Trials of a nanobody against a Rieske-type ferredoxin

Asp33 stands out at this site. It is an acidic residue at the edge of a surface built largely from greasy ones, among them Ile8, Val9, Ile10, Phe11, Leu17, Val73, Ile78 and Ile80. A binder here must cover nonpolar strands and also answer a negative charge, to which nearby Asp22 adds. The target is the ferredoxin subunit of a toluene 1,2-dioxygenase system from Chloroflexota, a small protein that passes electrons to the oxygenase.

Target sequence: MDIGDRPIVIFNIAGRLFAIGDVCTHDDGPLGDGELDGYNIVCPRHGAEFDVRSGKVMKMPAVVDVPAYPVRVTDGTIQIGIPKEQA

The binder is a nanobody, whose three variable loops (CDR1, CDR2 and CDR3) supply most of its contacts.

Starting nanobody sequence: QVQLQESGGGLVQAGGSLRLSCAASGRTSSIFLMGWFRQAPGKEREFVATIYWIGGSTYYTDSVKGRFTISRDNAKNTVYLQMNSLKPDDTAVYYCAATLRFRNPRNDERLYQYWGQGTQVTVSS

Structure prediction before any mutation:
Amino acid sequence: MDIGDRPIVIFNIAGRLFAIGDVCTHDDGPLGDGELDGYNIVCPRHGAEFDVRSGKVMKMPAVVDVPAYPVRVTDGTIQIGIPKEQA
Amino acid sequence: QVQLQESGGGLVQAGGSLRLSCAASGRTSSIFLMGWFRQAPGKEREFVATIYWIGGSTYYTDSVKGRFTISRDNAKNTVYLQMNSLKPDDTAVYYCAATLRFRNPRNDERLYQYWGQGTQVTVSS
Repeated sequence: MDIGDRPIVIFNIAGRLFAIGDVCTHDDGPLGDGELDGYNIVCPRHGAEFDVRSGKVMKMPAVVDVPAYPVRVTDGTIQIGIPKEQA
Repeated sequence: QVQLQESGGGLVQAGGSLRLSCAASGRTSSIFLMGWFRQAPGKEREFVATIYWIGGSTYYTDSVKGRFTISRDNAKNTVYLQMNSLKPDDTAVYYCAATLRFRNPRNDERLYQYWGQGTQVTVSS
């Protein structure tokens, strides 16, 4: 799996994979260190929430979405797509 | 959210074999990686081996390649570490570790969220 230098975190939720930017848009902290509540990742510092399926902000104090990346498994290898017009 | 219980440690002569087991409970369908670290006396804890829950790919630290095999029993939510051709340098407390999310690198202990209590492996010469 090659995600380069990008700060990306990948979650497994009951066998489905979701990839988002690992930088909370409120405080720039590592978003993946938070707790999952359903599909929402809860930033550990101030409790901002983001939907891991889309990267959309779901709860203050964040107001800016994080990037979301398509994920697929091919021949046992996890692949992450670069978000462009195919995102 | 995941509890881990190791078993199978013990005393063995150099050249011998042991098989460690780690049973997982809780949110086991959401495990991303599950694997093993070890800590010898006076040393920092080091990565040994890990297995991806999806796809089943395995990774090993160089010093154990060809001697250790990590595997998974899908029905029992259990990973195994088969340790062959054991050397005195393999003496350590072995810890099972798991994570529900991934970021690089896979061998960084900070990636792993859940840990067992450890099982002692002692290899005598």

Residues are numbered sequentially along each chain, not by an antibody scheme. The structures and the outcomes are all computed; no laboratory measurement of binding supports them. In the starting model, the binder's Arg101 and Arg103 formed salt bridges with the target's Asp33, while Phe32, Ile54 and Phe102 covered nonpolar residues. Each trial below changed the best design so far and was compared with it.

Trial 1 combined S30P + Y52F. In CDR1, the side chain of Ser30 hydrogen-bonded to the backbone of the target's Asn12 and Ala14; in CDR2, Tyr52 lightly touched Met1 and Ile78. The pair was predicted to destabilize the complex, so the starting design was kept. The model gave no reliable pose, leaving the new contacts unknown. Proline's stiff ring may have suited this loop poorly, though the trial cannot separate the two mutations.

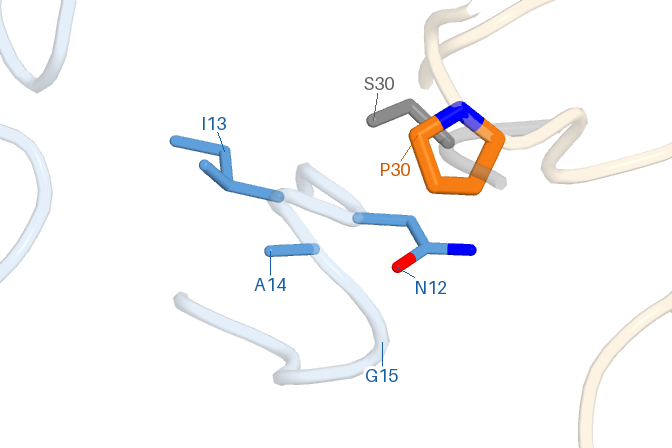
The S30P mutation near target residues Asn12, Ile13, Ala14 and Gly15, with the old side chain in gray, the new one in orange and the target's residues in blue. These views use one predicted model apiece and draw its polar contacts as dashes; only those that persist from model to model count as bonds in the text.

Trial 2 tested R27G + G55K. Arg27 in CDR1 made slight contact with the target's Leu36, and Gly55 in CDR2 did the same with Gly76. Predicted binding was greatly reduced, and the best design so far did not change. No dependable pose emerged. Lysine's long side chain may have been too large beside Gly76, but the loss of Arg27 could also have contributed.

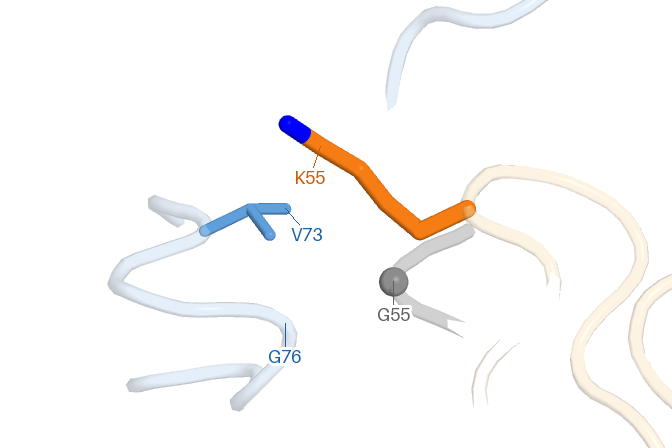
The G55K mutation near target residues Val73 and Gly76.

Trial 3 brought together S30Y + F32K + R101N. Ser30 held the backbone of Asn12 and Ala14, Phe32 packed against Ile10, Leu17 and Ile78, and Arg101 in CDR3 packed on Val9 and Phe11, hydrogen-bonded to the backbone of Gly32 and paired with Asp33. The set was predicted to destabilize the complex strongly and was dropped. Its pose was too uncertain to read. A likely contributor is Lys32, which would place a positive charge among nonpolar target residues.

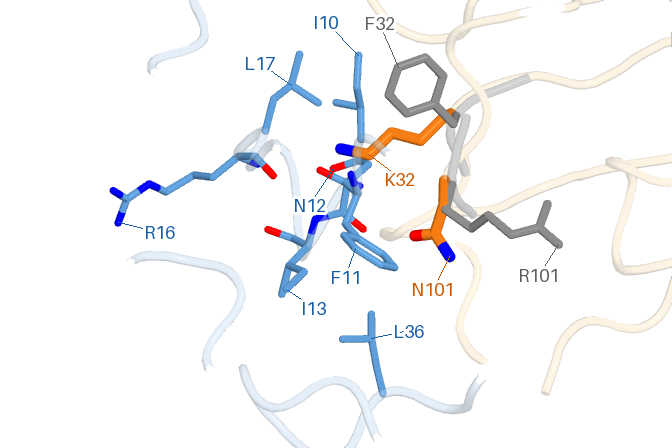
The R101N and F32K mutations, laid onto the earlier design's pose, near target residues Ile10, Phe11, Asn12, Ile13, Arg16, Leu17 and Leu36.

Trial 4 returned to two of those positions with F32I + Y52F + R101Y. The old residues were still Phe32 on its nonpolar patch, Tyr52 lightly touching Met1 and Ile78, and Arg101 bridging to Asp33. Predicted binding was reduced, and the starting design remained the best. Again the model settled on no trustworthy arrangement. Tyrosine lacks the positive charge that arginine offered Asp33, which may explain part of the loss.

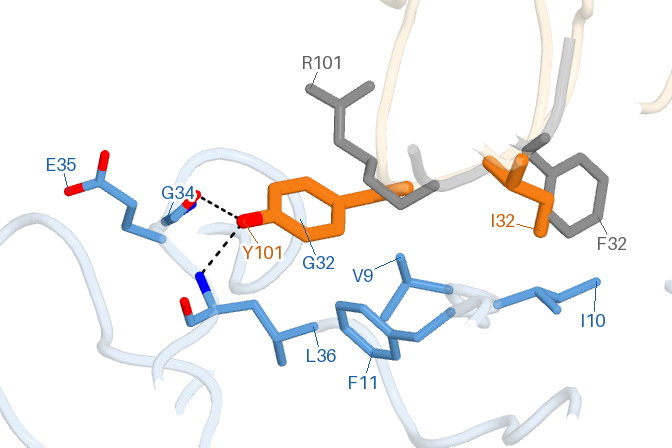
The R101Y and F32I mutations near target residues Val9, Ile10, Phe11, Gly32, Gly34, Glu35 and Leu36.

Trial 5 joined S30G + N104W. Ser30 made its hydrogen bonds to the backbone of Asn12 and Ala14, while Asn104 in CDR3 packed on Ile3. Predicted binding was improved, and both mutations were carried forward. Trp104 now packed on Met1, Ile10 and Ile80, and Tyr52 gained packing on Ile78. Gly30 only grazed Asn12, and backbone hydrogen bonds from Ser29 and Leu100 were lost. The broad, nonpolar tryptophan probably suited this greasy patch better than asparagine, though Gly30 may have helped too.

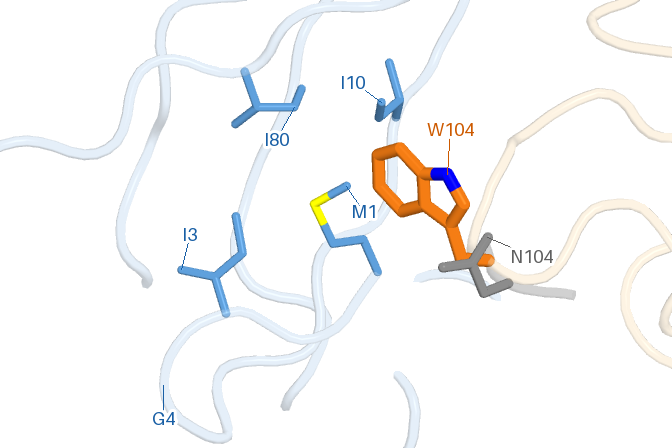
The N104W mutation near target residues Met1, Ile3, Gly4, Ile10 and Ile80.

Trial 6 made one change, F102L. In CDR3, Phe102 packed on the target's Ile10 and shared a backbone-to-backbone hydrogen bond with it. The mutation was predicted to destabilize the complex strongly, so phenylalanine stayed. With no secure pose for the variant, the contacts offer no explanation.

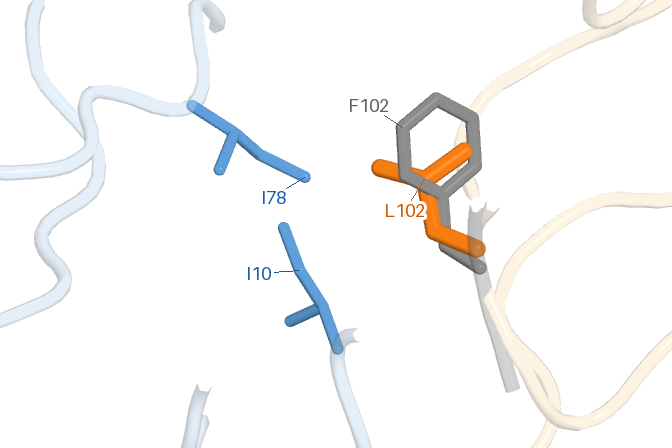
The F102L mutation near target residues Ile10 and Ile78.

Trial 7 introduced I31L + F32M + G56E. Ile31 hydrogen-bonded to Asn12 through its backbone, Phe32 packed on Ile10, Phe11, Asn12, Leu17 and Ile78, and Gly56 in CDR2 had no steady contact. The trio was predicted to stabilize the complex and became the best design so far. Leu31 kept its backbone bond, Met32 still packed on Ile10, Asn12 and Leu17, and Glu56 gained a backbone-to-backbone hydrogen bond with Gly76. Arg101 lost its salt bridge with Asp33 but hydrogen-bonded to the backbone of Gly34. Methionine is also nonpolar, which may be why it could replace phenylalanine; the share owed to each mutation is unknown.

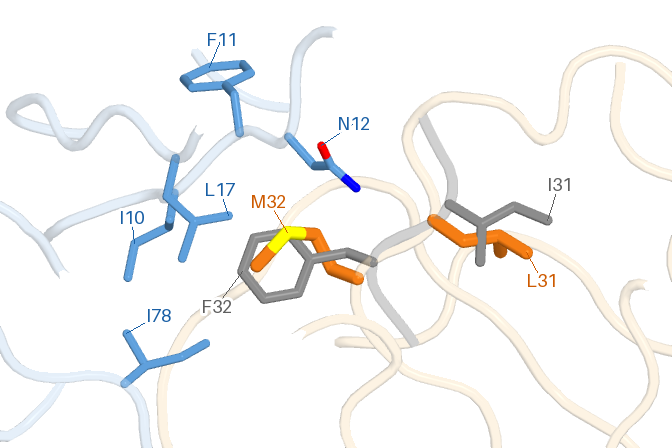
The F32M and I31L mutations near target residues Ile10, Phe11, Asn12, Leu17 and Ile78.

Trial 8 applied S29D + L31P + F102Y. Ser29 had no steady contact, Leu31 held Asn12 through its backbone, and Phe102 both packed on and hydrogen-bonded with Ile10. Predicted binding fell sharply, and all three were discarded. The variant's pose could not be trusted. Proline has less backbone hydrogen-bonding capacity than leucine, so the link to Asn12 may have suffered.

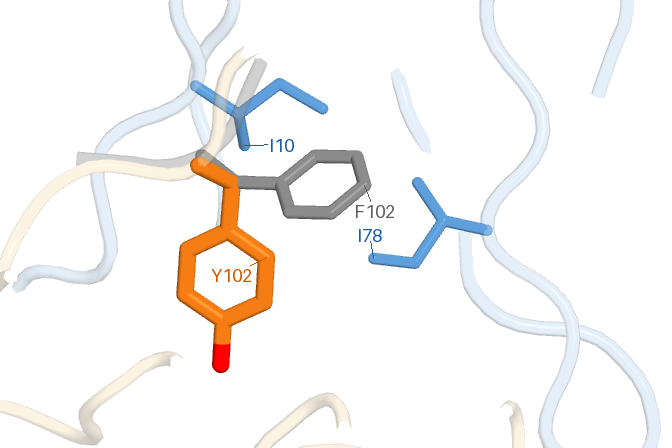
The F102Y mutation near target residues Ile10 and Ile78.

Trial 9 paired Y52R + S57G, both in CDR2. Tyr52 packed on Thr77 and Ile78, and Ser57 shared a backbone-to-backbone hydrogen bond with Gly76. The pair was predicted to be strongly destabilizing, and the best design so far stood. No clear pose was found. Arginine would swap an aromatic ring for a charge beside Ile78, a plausible cost, though S57G was not tested apart from it.

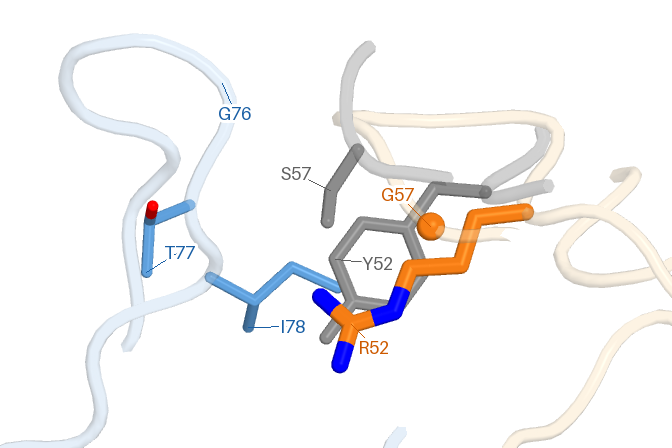
The Y52R and S57G mutations near target residues Gly76, Thr77 and Ile78.

Trial 10 combined G30S + G55Q + L100Y. Gly30 lightly touched Asn12, Gly55 brushed Val73 and Gly76, and Leu100 in CDR3 did likewise with Ile10 and Phe11. Predicted binding was greatly reduced, and none of the changes was kept. Yet contacts were gained: Ser30 hydrogen-bonded to the backbone of Ala14, and Gln55 packed on Val73 and Gly76 and hydrogen-bonded to the backbone of Gly76. Meanwhile Met32 lost Ile10, Tyr52 lost Thr77 and Ile54 lost Asn12. The larger side chains may have disturbed these neighbors.

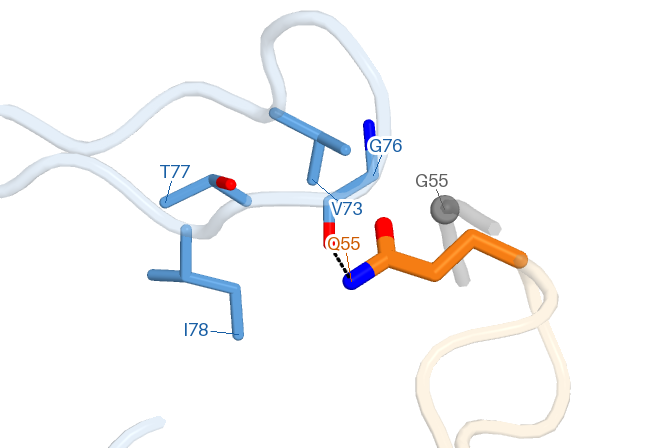
The G55Q mutation near target residues Val73, Gly76, Thr77 and Ile78.

Trial 11 tried L31I + W104T + P105L. Leu31 held Asn12 through its backbone, Trp104 packed on Ile3, Ile10 and Ile80, and Pro105 had no steady contact. The set was predicted to destabilize the complex and was set aside. Ile31 kept the backbone bond, Thr104 hydrogen-bonded with Arg6 and Ile8, and Leu105 packed on Arg6 and Pro7. However, Thr104 no longer packed on Ile10 or Ile80. Threonine's smaller nonpolar surface is a likely reason, despite the added hydrogen bonds.

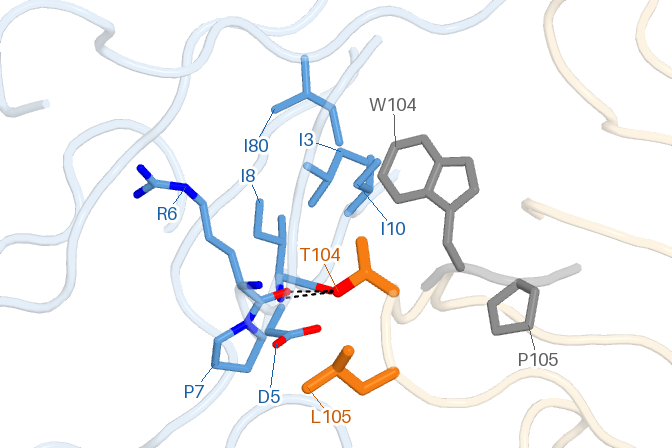
The W104T and P105L mutations near target residues Ile3, Asp5, Arg6, Pro7, Ile8, Ile10 and Ile80.

Trial 12 changed M32T + L100M + R101L. Met32 packed on Ile10, Asn12 and Leu17; Leu100 made slight contact with Ile10 and Phe11; Arg101 packed on Val9, Phe11 and Gly32 and hydrogen-bonded to the backbone of Gly32 and Gly34. Predicted binding was much reduced, and the earlier residues were retained. The pose was again unreliable. Leucine's side chain cannot form hydrogen bonds, so losing those of Arg101 probably mattered.

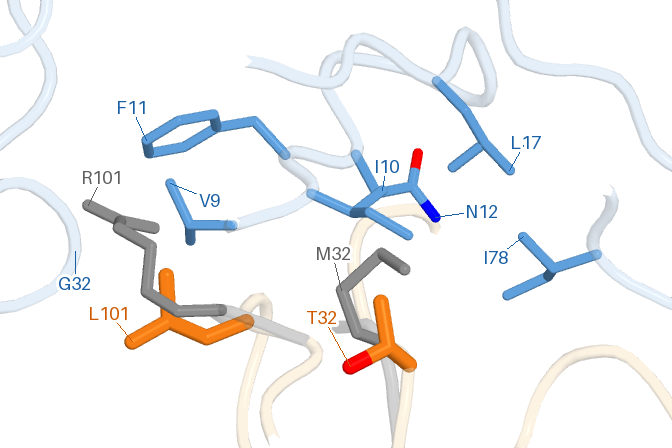
The R101L and M32T mutations near target residues Val9, Ile10, Phe11, Asn12, Leu17, Gly32 and Ile78.

Trial 13 repeated F102L, now with Leu31, Met32 and Glu56 in place. Phe102 still packed on Ile10 and shared its backbone hydrogen bond. This time the mutation was predicted to stabilize the complex, and Leu102 was carried forward. It kept both interactions with Ile10, while Tyr52 lost its packing on Thr77 and Ser57 its backbone bond with Gly76. These contacts do not explain the gain; the reversal from trial 6 suggests that the surrounding residues matter.

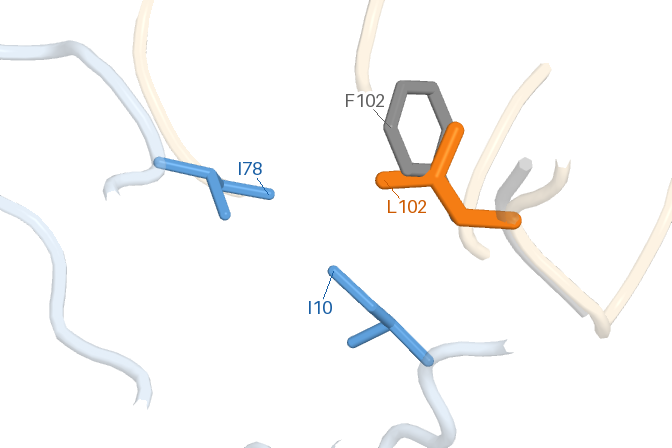
The F102L mutation near target residues Ile10 and Ile78.

Trial 14 tested L102I alone. Leu102 packed on Ile10 and bonded with it backbone to backbone. Predicted binding was greatly reduced, and leucine stayed. Ile102 preserved both interactions, and Trp104 even gained a backbone bond with Ile8, although Arg101 lost its packing on Gly32. The two side chains are equally greasy and differ only in shape, so the contacts hardly account for so large a loss.

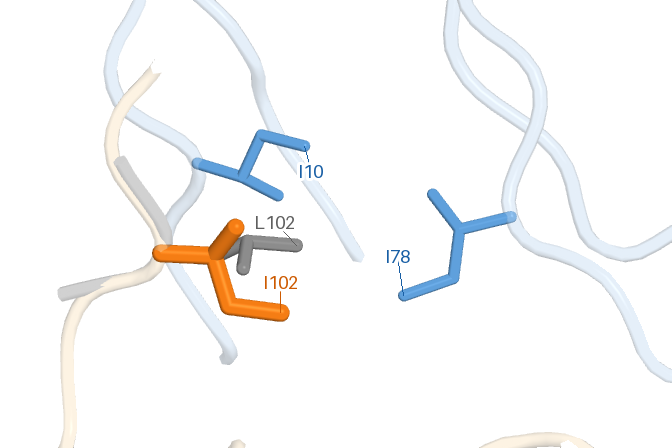
The L102I mutation near target residues Ile10 and Ile78.

Trial 15 grouped L31G + S57G + R103Q. Leu31 now only skimmed Asn12, Ser57 lightly touched Gly76 and Thr77, and Arg103 in CDR3 packed on Val9 and Gly32 while forming salt bridges with Asp22 and Asp33. The group was predicted to be strongly destabilizing, leaving the best design so far in place. Its pose was unclear. Glutamine is neutral and cannot form those salt bridges, a probable part of the loss.

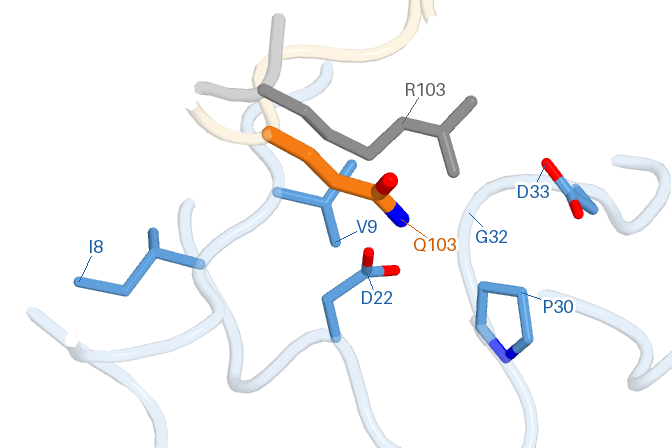
The R103Q mutation, laid onto the earlier design's pose, near target residues Ile8, Val9, Asp22, Pro30, Gly32 and Asp33.

Trial 16 joined G55R + L102W. Gly55 brushed Val73 and Gly76, and Leu102 had its usual packing and backbone bond with Ile10. The complex was predicted to be strongly destabilized, so neither mutation was kept. Arg55 packed on Val73, and Trp102 held Ile10 and added Ile78, but Glu56 lost its backbone bond with Gly76. The two bulkier side chains may have strained the fit, and their effects cannot be separated.

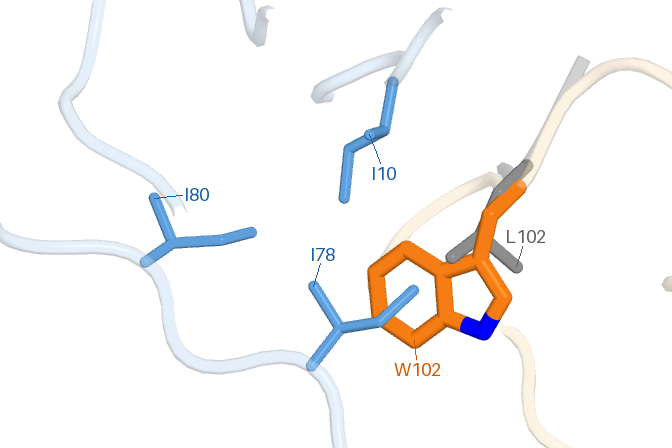
The L102W mutation near target residues Ile10, Ile78 and Ile80.

Trial 17 made the single mutation S29T. Ser29 in CDR1 had no steady contact with the target. Predicted binding was essentially unchanged, and serine was retained. Thr29 made no steady contact either, which fits the flat result.

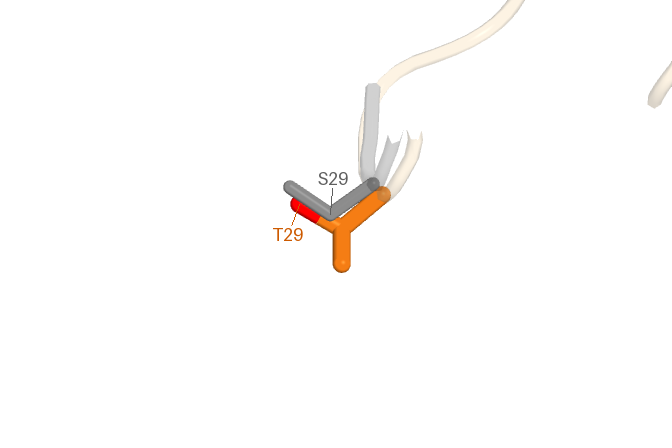
The S29T mutation, with no target residue close enough to be drawn.

Trial 18 placed an aromatic ring in CDR1 with G30F. Gly30 only lightly touched Asn12. The mutation was predicted to destabilize the complex strongly, and glycine stayed. Phe30 packed on Ile13 and Leu36, Ser29 gained backbone hydrogen bonds with Asn12 and Ala14, and Met32 gained packing on Phe11. The added contacts do not explain the loss; the ring's bulk may carry a cost that they do not show.

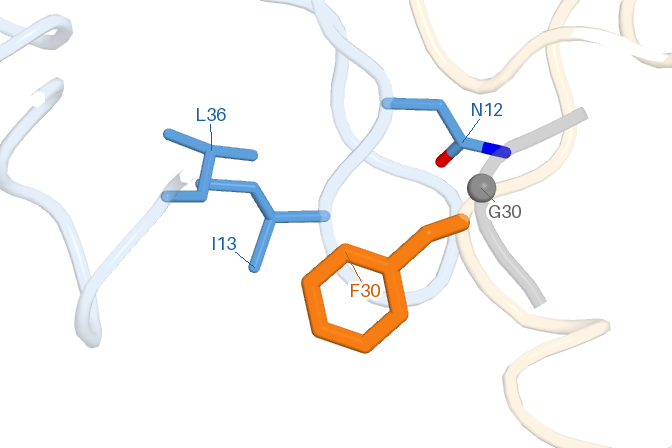
The G30F mutation near target residues Asn12, Ile13 and Leu36.

Trial 19 combined G30S + E56G + R103Y. Gly30 grazed Asn12, Glu56 packed on Gly76 and shared a backbone bond with it, and Arg103 packed on Val9 and Gly32 and paired with Asp22 and Asp33. Predicted binding dropped markedly, and the three were rejected. Ser30 hydrogen-bonded to the backbone of Asn12, and Tyr103 packed on Arg6, Val9, Asp22 and Gly32. Gly56 lost contact, and Trp104 no longer packed on Ile3 or Ile10. Tyrosine has no positive charge for the two aspartates, a likely contributor.

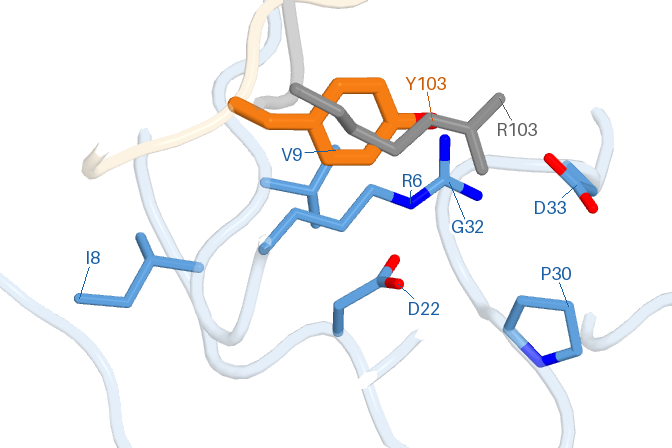
The R103Y mutation near target residues Arg6, Ile8, Val9, Asp22, Pro30, Gly32 and Asp33.

The best design overall was therefore the one reached in trial 13. It differs from the start by S30G + I31L + F32M + G56E + F102L + N104W, and its binding is predicted to be far stronger.

Final nanobody sequence: QVQLQESGGGLVQAGGSLRLSCAASGRTSGLMLMGWFRQAPGKEREFVATIYWIGESTYYTDSVKGRFTISRDNAKNTVYLQMNSLKPDDTAVYYCAATLRLRWPRNDERLYQYWGQGTQVTVSS

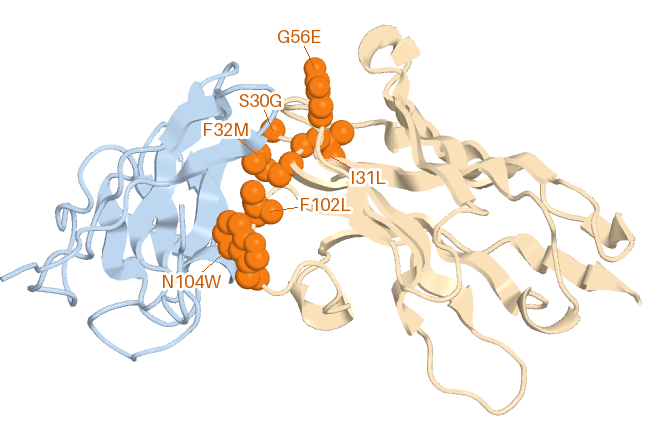
The whole final complex, with the target in pale blue, the binder in pale orange and the side chains that differ from the start as orange spheres.

What this target wants, as far as the predictions show, is a mostly nonpolar binding surface with positive charge beside its aspartates. Arg103 best fits the charged role, pairing with Asp22 and Asp33; neutral glutamine and tyrosine were both unfavorable there, though always alongside other mutations. Arg101 is also worth keeping, for its packing and its hydrogen bonds to the backbone of Gly32 and Gly34. Asparagine, tyrosine and leucine all appeared in losing sets.

For the greasy strands, the predictions favor a broad nonpolar side chain at position 104, where tryptophan came in with a gain and threonine with a loss. Position 32 seems to want a flexible nonpolar residue such as methionine, while lysine, threonine and isoleucine each came with losses in mixed sets. Tyr52 is best left as the aromatic partner of Ile78. At position 102, leucine is favored only in the later background, and even isoleucine was costly, so this position should be retested whenever its surroundings change.

Small residues are favored where the loops pass close to the target. Lysine, glutamine and arginine at position 55 all accompanied large losses, which argues for glycine, and phenylalanine at position 30 was strongly unfavorable by itself. Glu56 arrived with a gain and its removal came with a loss, but other mutations were present both times, and its recorded contacts do not show its charge at work. Position 29 tolerated threonine. Above all, the predictions warn against judging a mutation by its new contacts alone, since several variants gained contacts and were still predicted to bind less well.